# Nanobody replacements against an Antarcticimicrobium globin

The target was a globin from Antarcticimicrobium, possibly one domain of the protein.

Target sequence: MLTNDLCETLPLVFQNKARIADRFYQAMFRLAPETRAHFGGGFGEQKSVFAMLIVKIAQSAGNPDALEQIARHMVEVHRRHGISAADFRIAGRALREALESSLSEGLTVRQLARWTRVADTLIQRMIALSD

Starting nanobody, numbered sequentially along its chain: QVQLQESGGGLVQAGGSLRLSCAASGNTSSILFMGWYRQAPGKEREFVASIVPEGPTFYADSVKGRFTISRDNAKNTVYLQMNSLKPEDTAVYYCAVKARSGRRGSAYYKYWGQGTQVTVSS

Folding the sequences together gives this model.
Amino acid sequence: MLTNDLCETLPLVFQNKARIADRFYQAMFRLAPETRAHFGGGFGEQKSVFAMLIVKIAQSAGNPDALEQIARHMVEVHRRHGISAADFRIAGRALREALESSLSEGLTVRQLARWTRVADTLIQRMIALSD
Amino acid sequence: QVQLQESGGGLVQAGGSLRLSCAASGNTSSILFMGWYRQAPGKEREFVASIVPEGPTFYADSVKGRFTISRDNAKNTVYLQMNSLKPEDTAVYYCAVKARSGRRGSAYYKYWGQGTQVTVSS
Repeated sequence: MLTNDLCETLPLVFQNKARIADRFYQAMFRLAPETRAHFGGGFGEQKSVFAMLIVKIAQSAGNPDALEQIARHMVEVHRRHGISAADFRIAGRALREALESSLSEGLTVRQLARWTRVADTLIQRMIALSD
Repeated sequence: QVQLQESGGGLVQAGGSLRLSCAASGNTSSILFMGWYRQAPGKEREFVASIVPEGPTFYADSVKGRFTISRDNAKNTVYLQMNSLKPEDTAVYYCAVKARSGRRGSAYYKYWGQGTQVTVSS
């Protein structure tokens, strides 16, 4: 069940999904330059897929079973590309940076902290499932 | 500056329906999204529903399935269709707009309507 506070933030997150995706990939390429080869070609499609994932995470934030299903799907998709728990740790850092830099001026401190906690929880499940 | 005009409140029996309207005027090109909040006596104002222009709708759990937010072809008017109303839906309903101002979202403004009373009798 999504809390009233987090549900209220969804339209702002949706309106910033492209910015969040841009900041995520910028941080990923800074933190792990070798990953650029996995995203050869246009970033538009990857950004759109990531932006829709952000919305899905937000809609599932109050539902542990839904978040678990997202985590399992993400691990399965990335497993065939050799993506490891270490790569997910880097992605977690990149996601936190993207959320903070994209949303801090539009959310309260409490709202942003809850969003980063949801993202951190998802990443930790993905890491655990990768072992 | 964005100005909001609400209408559609009133008295209705439980199980009934009402439709609220909110028209936005002024600097409407700055609008990121529009929505509805409500405040019952002695309670804090709470989120009800929101709509992104040309995009998705979002609902508080307490109204999901009963309320529908929509936008007309004029794009600066939103509606809240409230069905299966319950006494706990009794509140002043406020239209709200969030707008981006200044350079690259360096500031966000929230504009509120005057509110319209919705009373649901048992």

All structures and binding effects here were computed rather than measured, and would need experimental confirmation.

## Round 1: F33W

F33W in CDR1 was predicted to render the binder far less potent than the starting design, which served as the template. F33 had packed against target P11 and L12, whereas the variant could not be placed reliably on the target. The larger indole may have crowded this nonpolar patch.

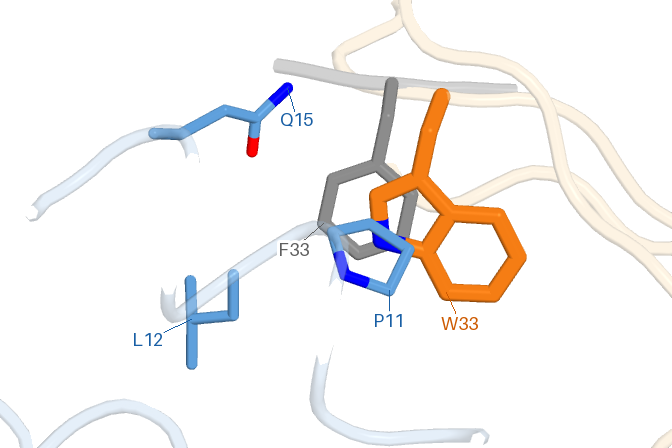
F33W beside target P11, L12 and Q15, with the old side chain gray, the new one orange and target residues blue. Only one of the repeated predictions is pictured each time, with dashes for its possible hydrogen bonds; the text follows the consensus of the predictions, so the two can differ.

## Round 2: F33W, K98F, R104V

With F33W, K98F and R104V, predicted binding was sharply down against the template. In CDR3, K98 had hydrogen-bonded to the backbone of target G106, and R104 had grazed target R19. No dependable pose emerged. Because F33W was damaging alone, the other replacements could not be judged.

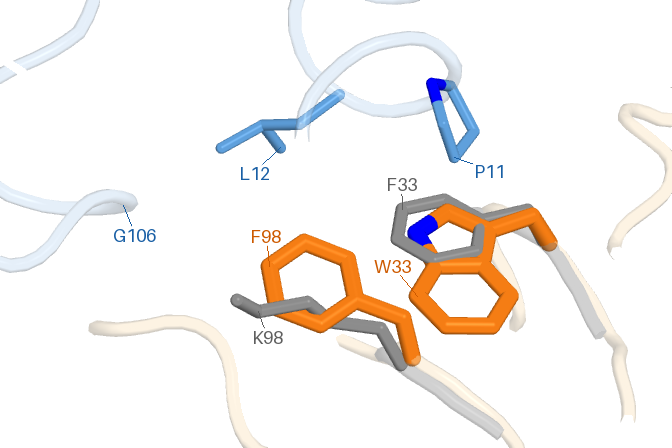
F33W and K98F, overlaid on the template's pose, with target P11, L12 and G106.

## Round 3: L32A

The modeled affinity of the L32A variant came out far behind the template's. This CDR1 residue had hydrogen-bonded to target Q15 through its backbone, which alanine could also do, so that contact did not explain the uncertain pose. Leucine may have supported the loop's shape.

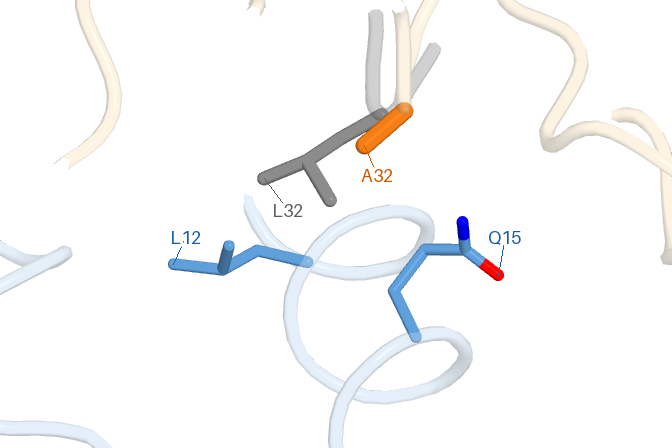
L32A, overlaid on the template's pose, with target L12 and Q15.

## Round 4: K110R

The predicted effect of K110R in CDR3 was much weaker binding. K110 had formed a salt bridge with target E8, but the variant found no convincing placement. Since arginine kept the positive charge, lysine's reach and smaller tip probably mattered too.

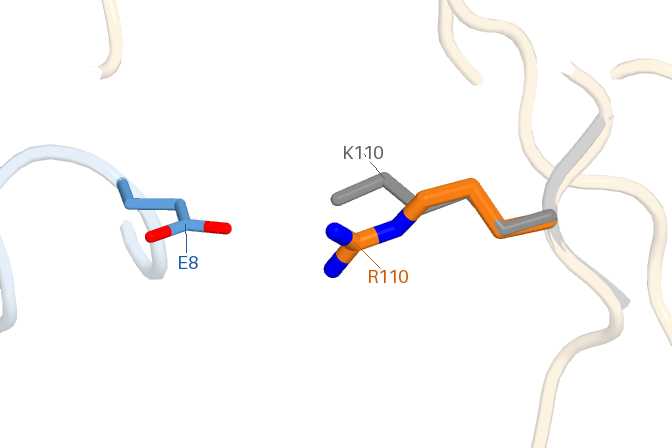
K110R, overlaid on the template's pose, with target E8.

## Round 5: K98F

Modeling suggested that, upon K98F alone, the binder lost much of its affinity. The new interface was unresolved, but a phenyl ring cannot donate a hydrogen bond as lysine's amine can. Losing the link to the target G106 backbone was a plausible cause.

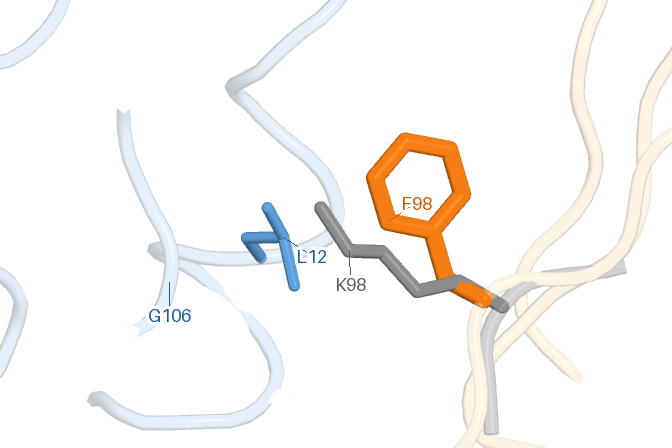
K98F with target L12 and G106.

## Round 6: S50K

Given S50K in CDR2, predicted binding dropped steeply. S50 had made only slight contact with target P11, and the variant had no trustworthy pose. A long, charged side chain may not have fitted so close to the nonpolar contacts.

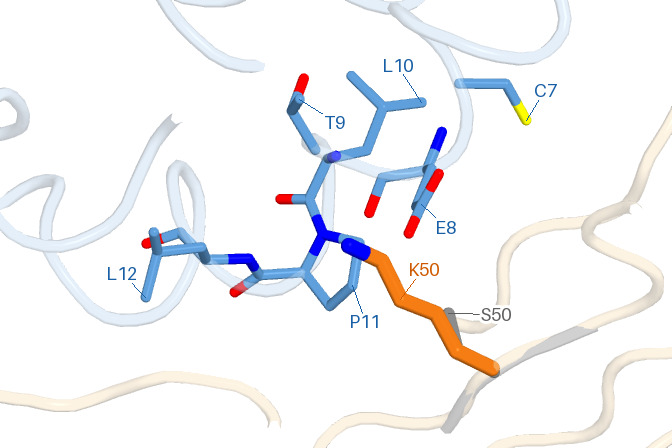
S50K, overlaid on the template's pose, with target residues C7 through L12.

## Round 7: R100K

R100K in CDR3 was predicted to make the binder far less potent. R100 had sat near target R19, a potentially repulsive pairing that lysine would not relieve. The contacts did not explain why so conservative a replacement left the binding mode undefined.

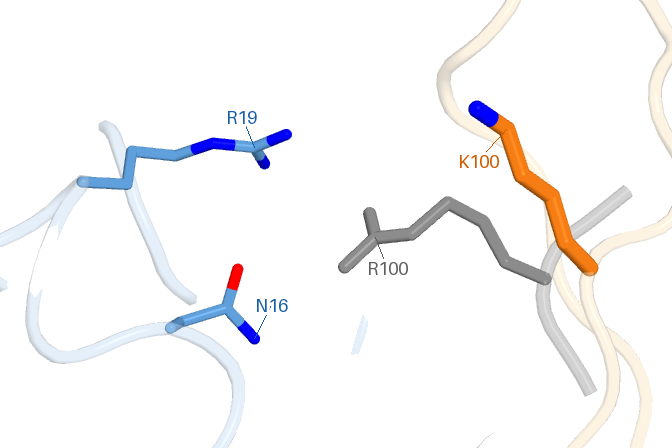
R100K, overlaid on the template's pose, with target N16 and R19.

## Round 8: F58L

With F58L in CDR2, computed binding was far down against the template. F58 had rested on target L10, P11 and F14, while the leucine variant gave no reliable complex. Leucine remained hydrophobic but probably covered these three residues less well than a broad, flat ring.

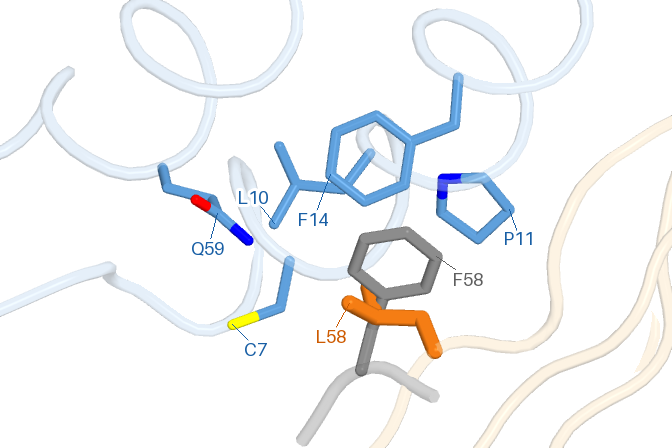
F58L with target C7, L10, P11, F14 and Q59.

## Round 9: L32A, F33W, S106G

The predicted affinity of the L32A, F33W and S106G variant came out far behind the template's, with no credible pose. Binder S106 in CDR3 had only brushed target E105. Glycine there did not rescue the two CDR1 replacements, each damaging alone, and its own effect remained unknown.

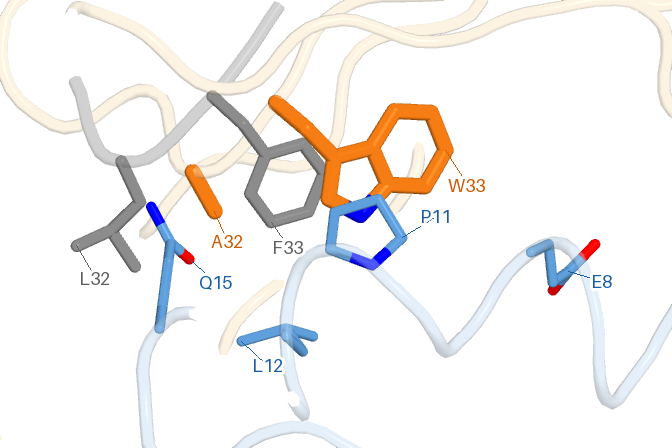
F33W and L32A with target E8, P11, L12 and Q15.

## Round 10: Y108R

The expected effect of Y108R in CDR3 was a large weakening of binding. Y108 had lain against target L12, E105 and G106; the variant could not be positioned with confidence. Any attraction between arginine and target E105 apparently failed to make up for losing tyrosine.

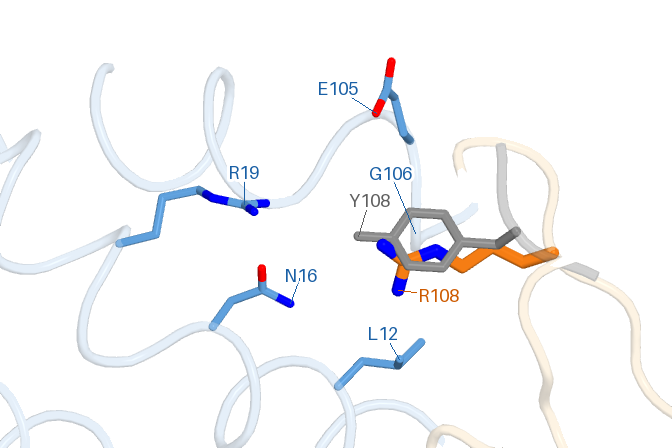
Y108R with target L12, N16, R19, E105 and G106.

## Round 11: F33I, F58L, R100G

Modeling suggested that, upon F33I, F58L and R100G, the binder lost a great deal of affinity. Two rings that had flanked target P11 were removed, along with the positive charge near target R19, and the pose became uncertain. F58L alone could have accounted for the loss, leaving the other two replacements unassessed.

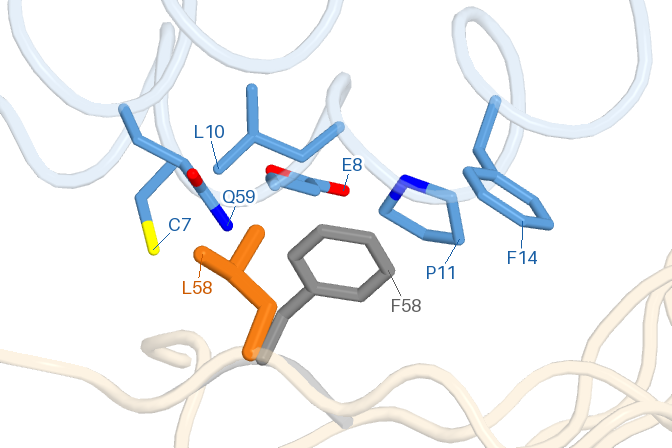
F58L, overlaid on the template's pose, with target C7, E8, L10, P11, F14 and Q59.

## Round 12: Y108F

Given Y108F, predicted binding fell sharply. Phenylalanine kept the ring that had contacted target L12, E105 and G106, yet no dependable complex resulted. Together with Y108R, this suggested a need for the whole tyrosine, including its hydroxyl, although Y108 showed no hydrogen bond to the target in the template.

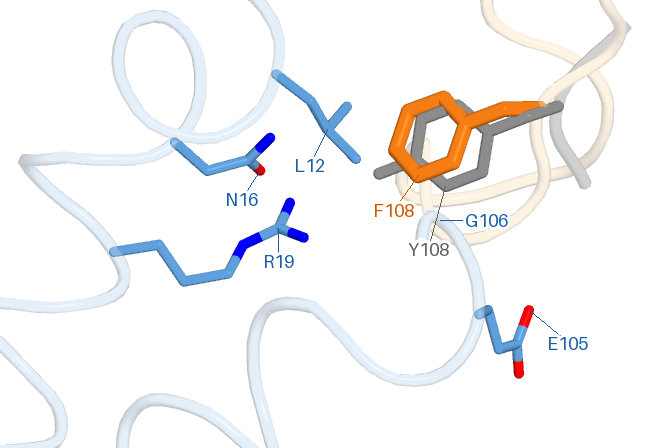
Y108F with target L12, N16, R19, E105 and G106.

## Round 13: R104P

R104P was predicted to render the binder much less potent. The marginal contact of R104 with target R19 offered little explanation for the loss of a defined pose. Proline may instead have restricted the CDR3 backbone.

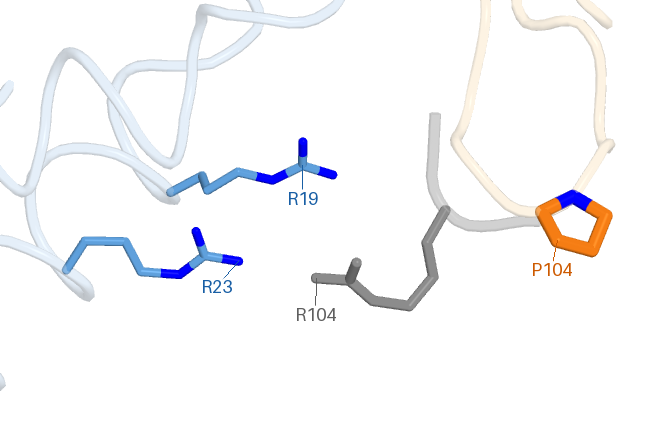
R104P, overlaid on the template's pose, with target R19 and R23.

## Round 14: P56V, R104V, S106G

With P56V, R104V and S106G, predicted binding was up, and the variant became the template. In CDR2, V56 packed against target F14 as P56 had. V104 made no persistent target contact, and binder G106 still skimmed target E105. Framework D61 lost its hydrogen bond to the target L2 backbone.

These contacts did not explain the gain, and no single replacement could be credited. Possible contributors were greater loop freedom and the removal of a positive charge near target R19.

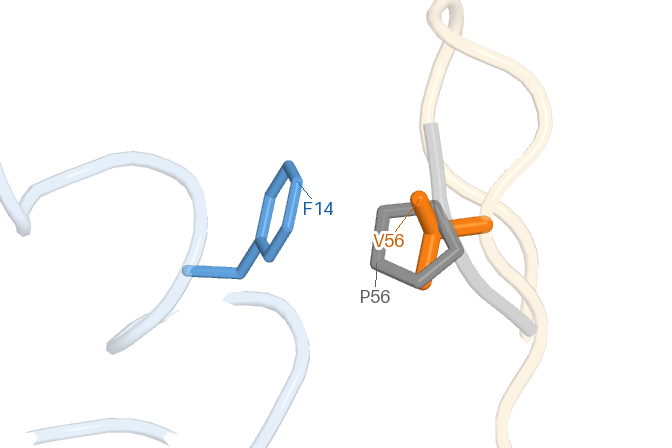
P56V with target F14.

## Round 15: Y59P

The computed affinity of the Y59P variant came out ahead of the new template's, and this replacement was also carried forward. Both tyrosine and proline at this CDR2 position scarcely reached target C7, so direct contact did not account for the gain. Proline may have steadied the backbone next to binder F58.

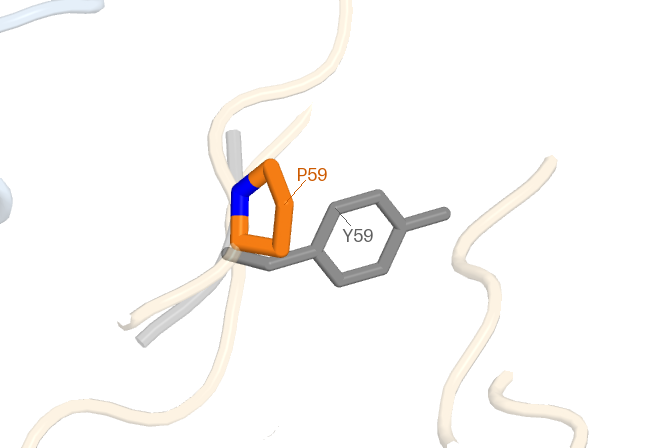
Y59P, with no target residue close enough to be drawn.

## Round 16: V56P, P59Y, G106S

The predicted effect of V56P, P59Y and G106S was much weaker binding than that of the template, which was retained. These reversions changed the residue against target F14 and those bordering target C7 and E105, and left no reliable pose. Only R104V remained from the accepted replacements, so it was evidently insufficient alone.

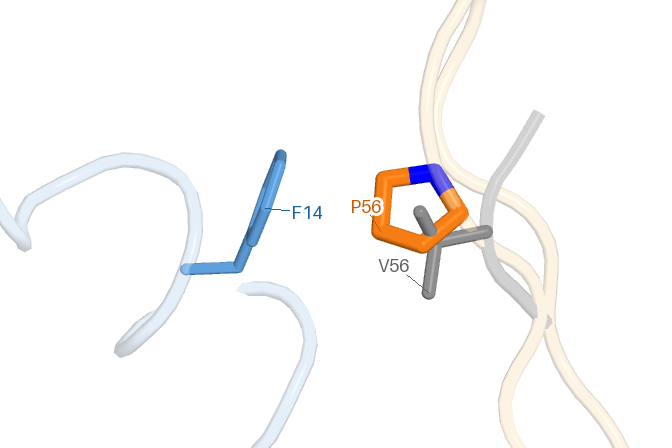
V56P with target F14.

## Round 17: F33W, V52Q, V56P

Modeling suggested that, upon F33W, V52Q and V56P, the binder lost much of the template's affinity, and none of the three was kept. V52 in CDR2 had packed against target P11, F14 and Q15, where a longer, polar glutamine may have fitted poorly. However, the pose was unresolved and F33W had already been damaging alone, so the causes could not be separated.

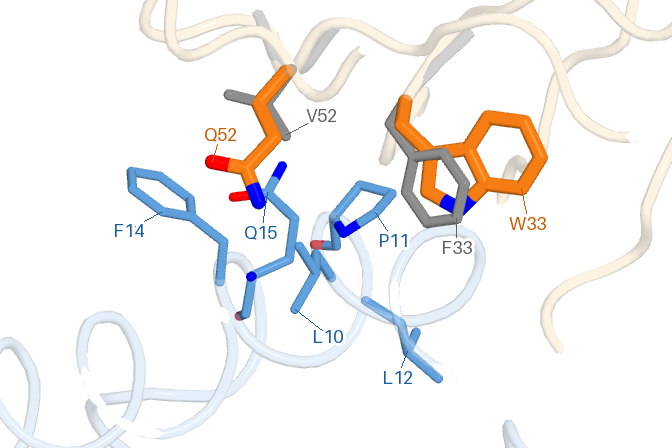
V52Q and F33W, overlaid on the template's pose, with target L10, P11, L12, F14 and Q15.

## Final design and target preferences

The best design, from round 15, carried P56V, Y59P, R104V and S106G. It was predicted to bind far better than the start, with moderate confidence in its interface. Binder S50 now packed against target P11, and Y108 hydrogen-bonded to target N16.

Final sequence: QVQLQESGGGLVQAGGSLRLSCAASGNTSSILFMGWYRQAPGKEREFVASIVPEGVTFPADSVKGRFTISRDNAKNTVYLQMNSLKPEDTAVYYCAVKARSGRVGGAYYKYWGQGTQVTVSS

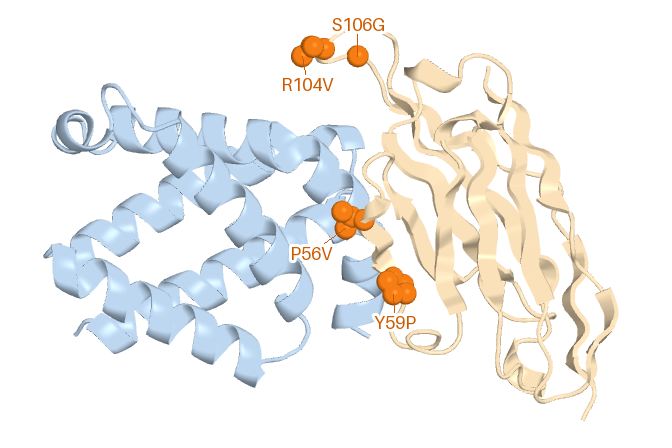
The final complex, with the target pale blue, the binder pale orange and side chains differing from the start as orange spheres.

The predictions favored close nonpolar packing on the target's helical L10, P11, L12 and F14. On the binder, this meant phenylalanines at 33 and 58, valines at 52 and 56, and a small serine at 50. Around this core, they favored K110 for target E8, K98 for the target G106 backbone, Y108 for target L12, N16, E105 and G106, and L32 beside target Q15. Framework Y37 and F47 also met target E8 but were never varied.

On the binder, the predictions argued against added bulk at 33 or 50, smaller side chains at 32 or 58, loss of the donor at 98, proline at 104, and even the conservative K110R, R100K and Y108F. They favored keeping the main contacts while adjusting the margins, with P59 and the combination of V56, V104 and G106.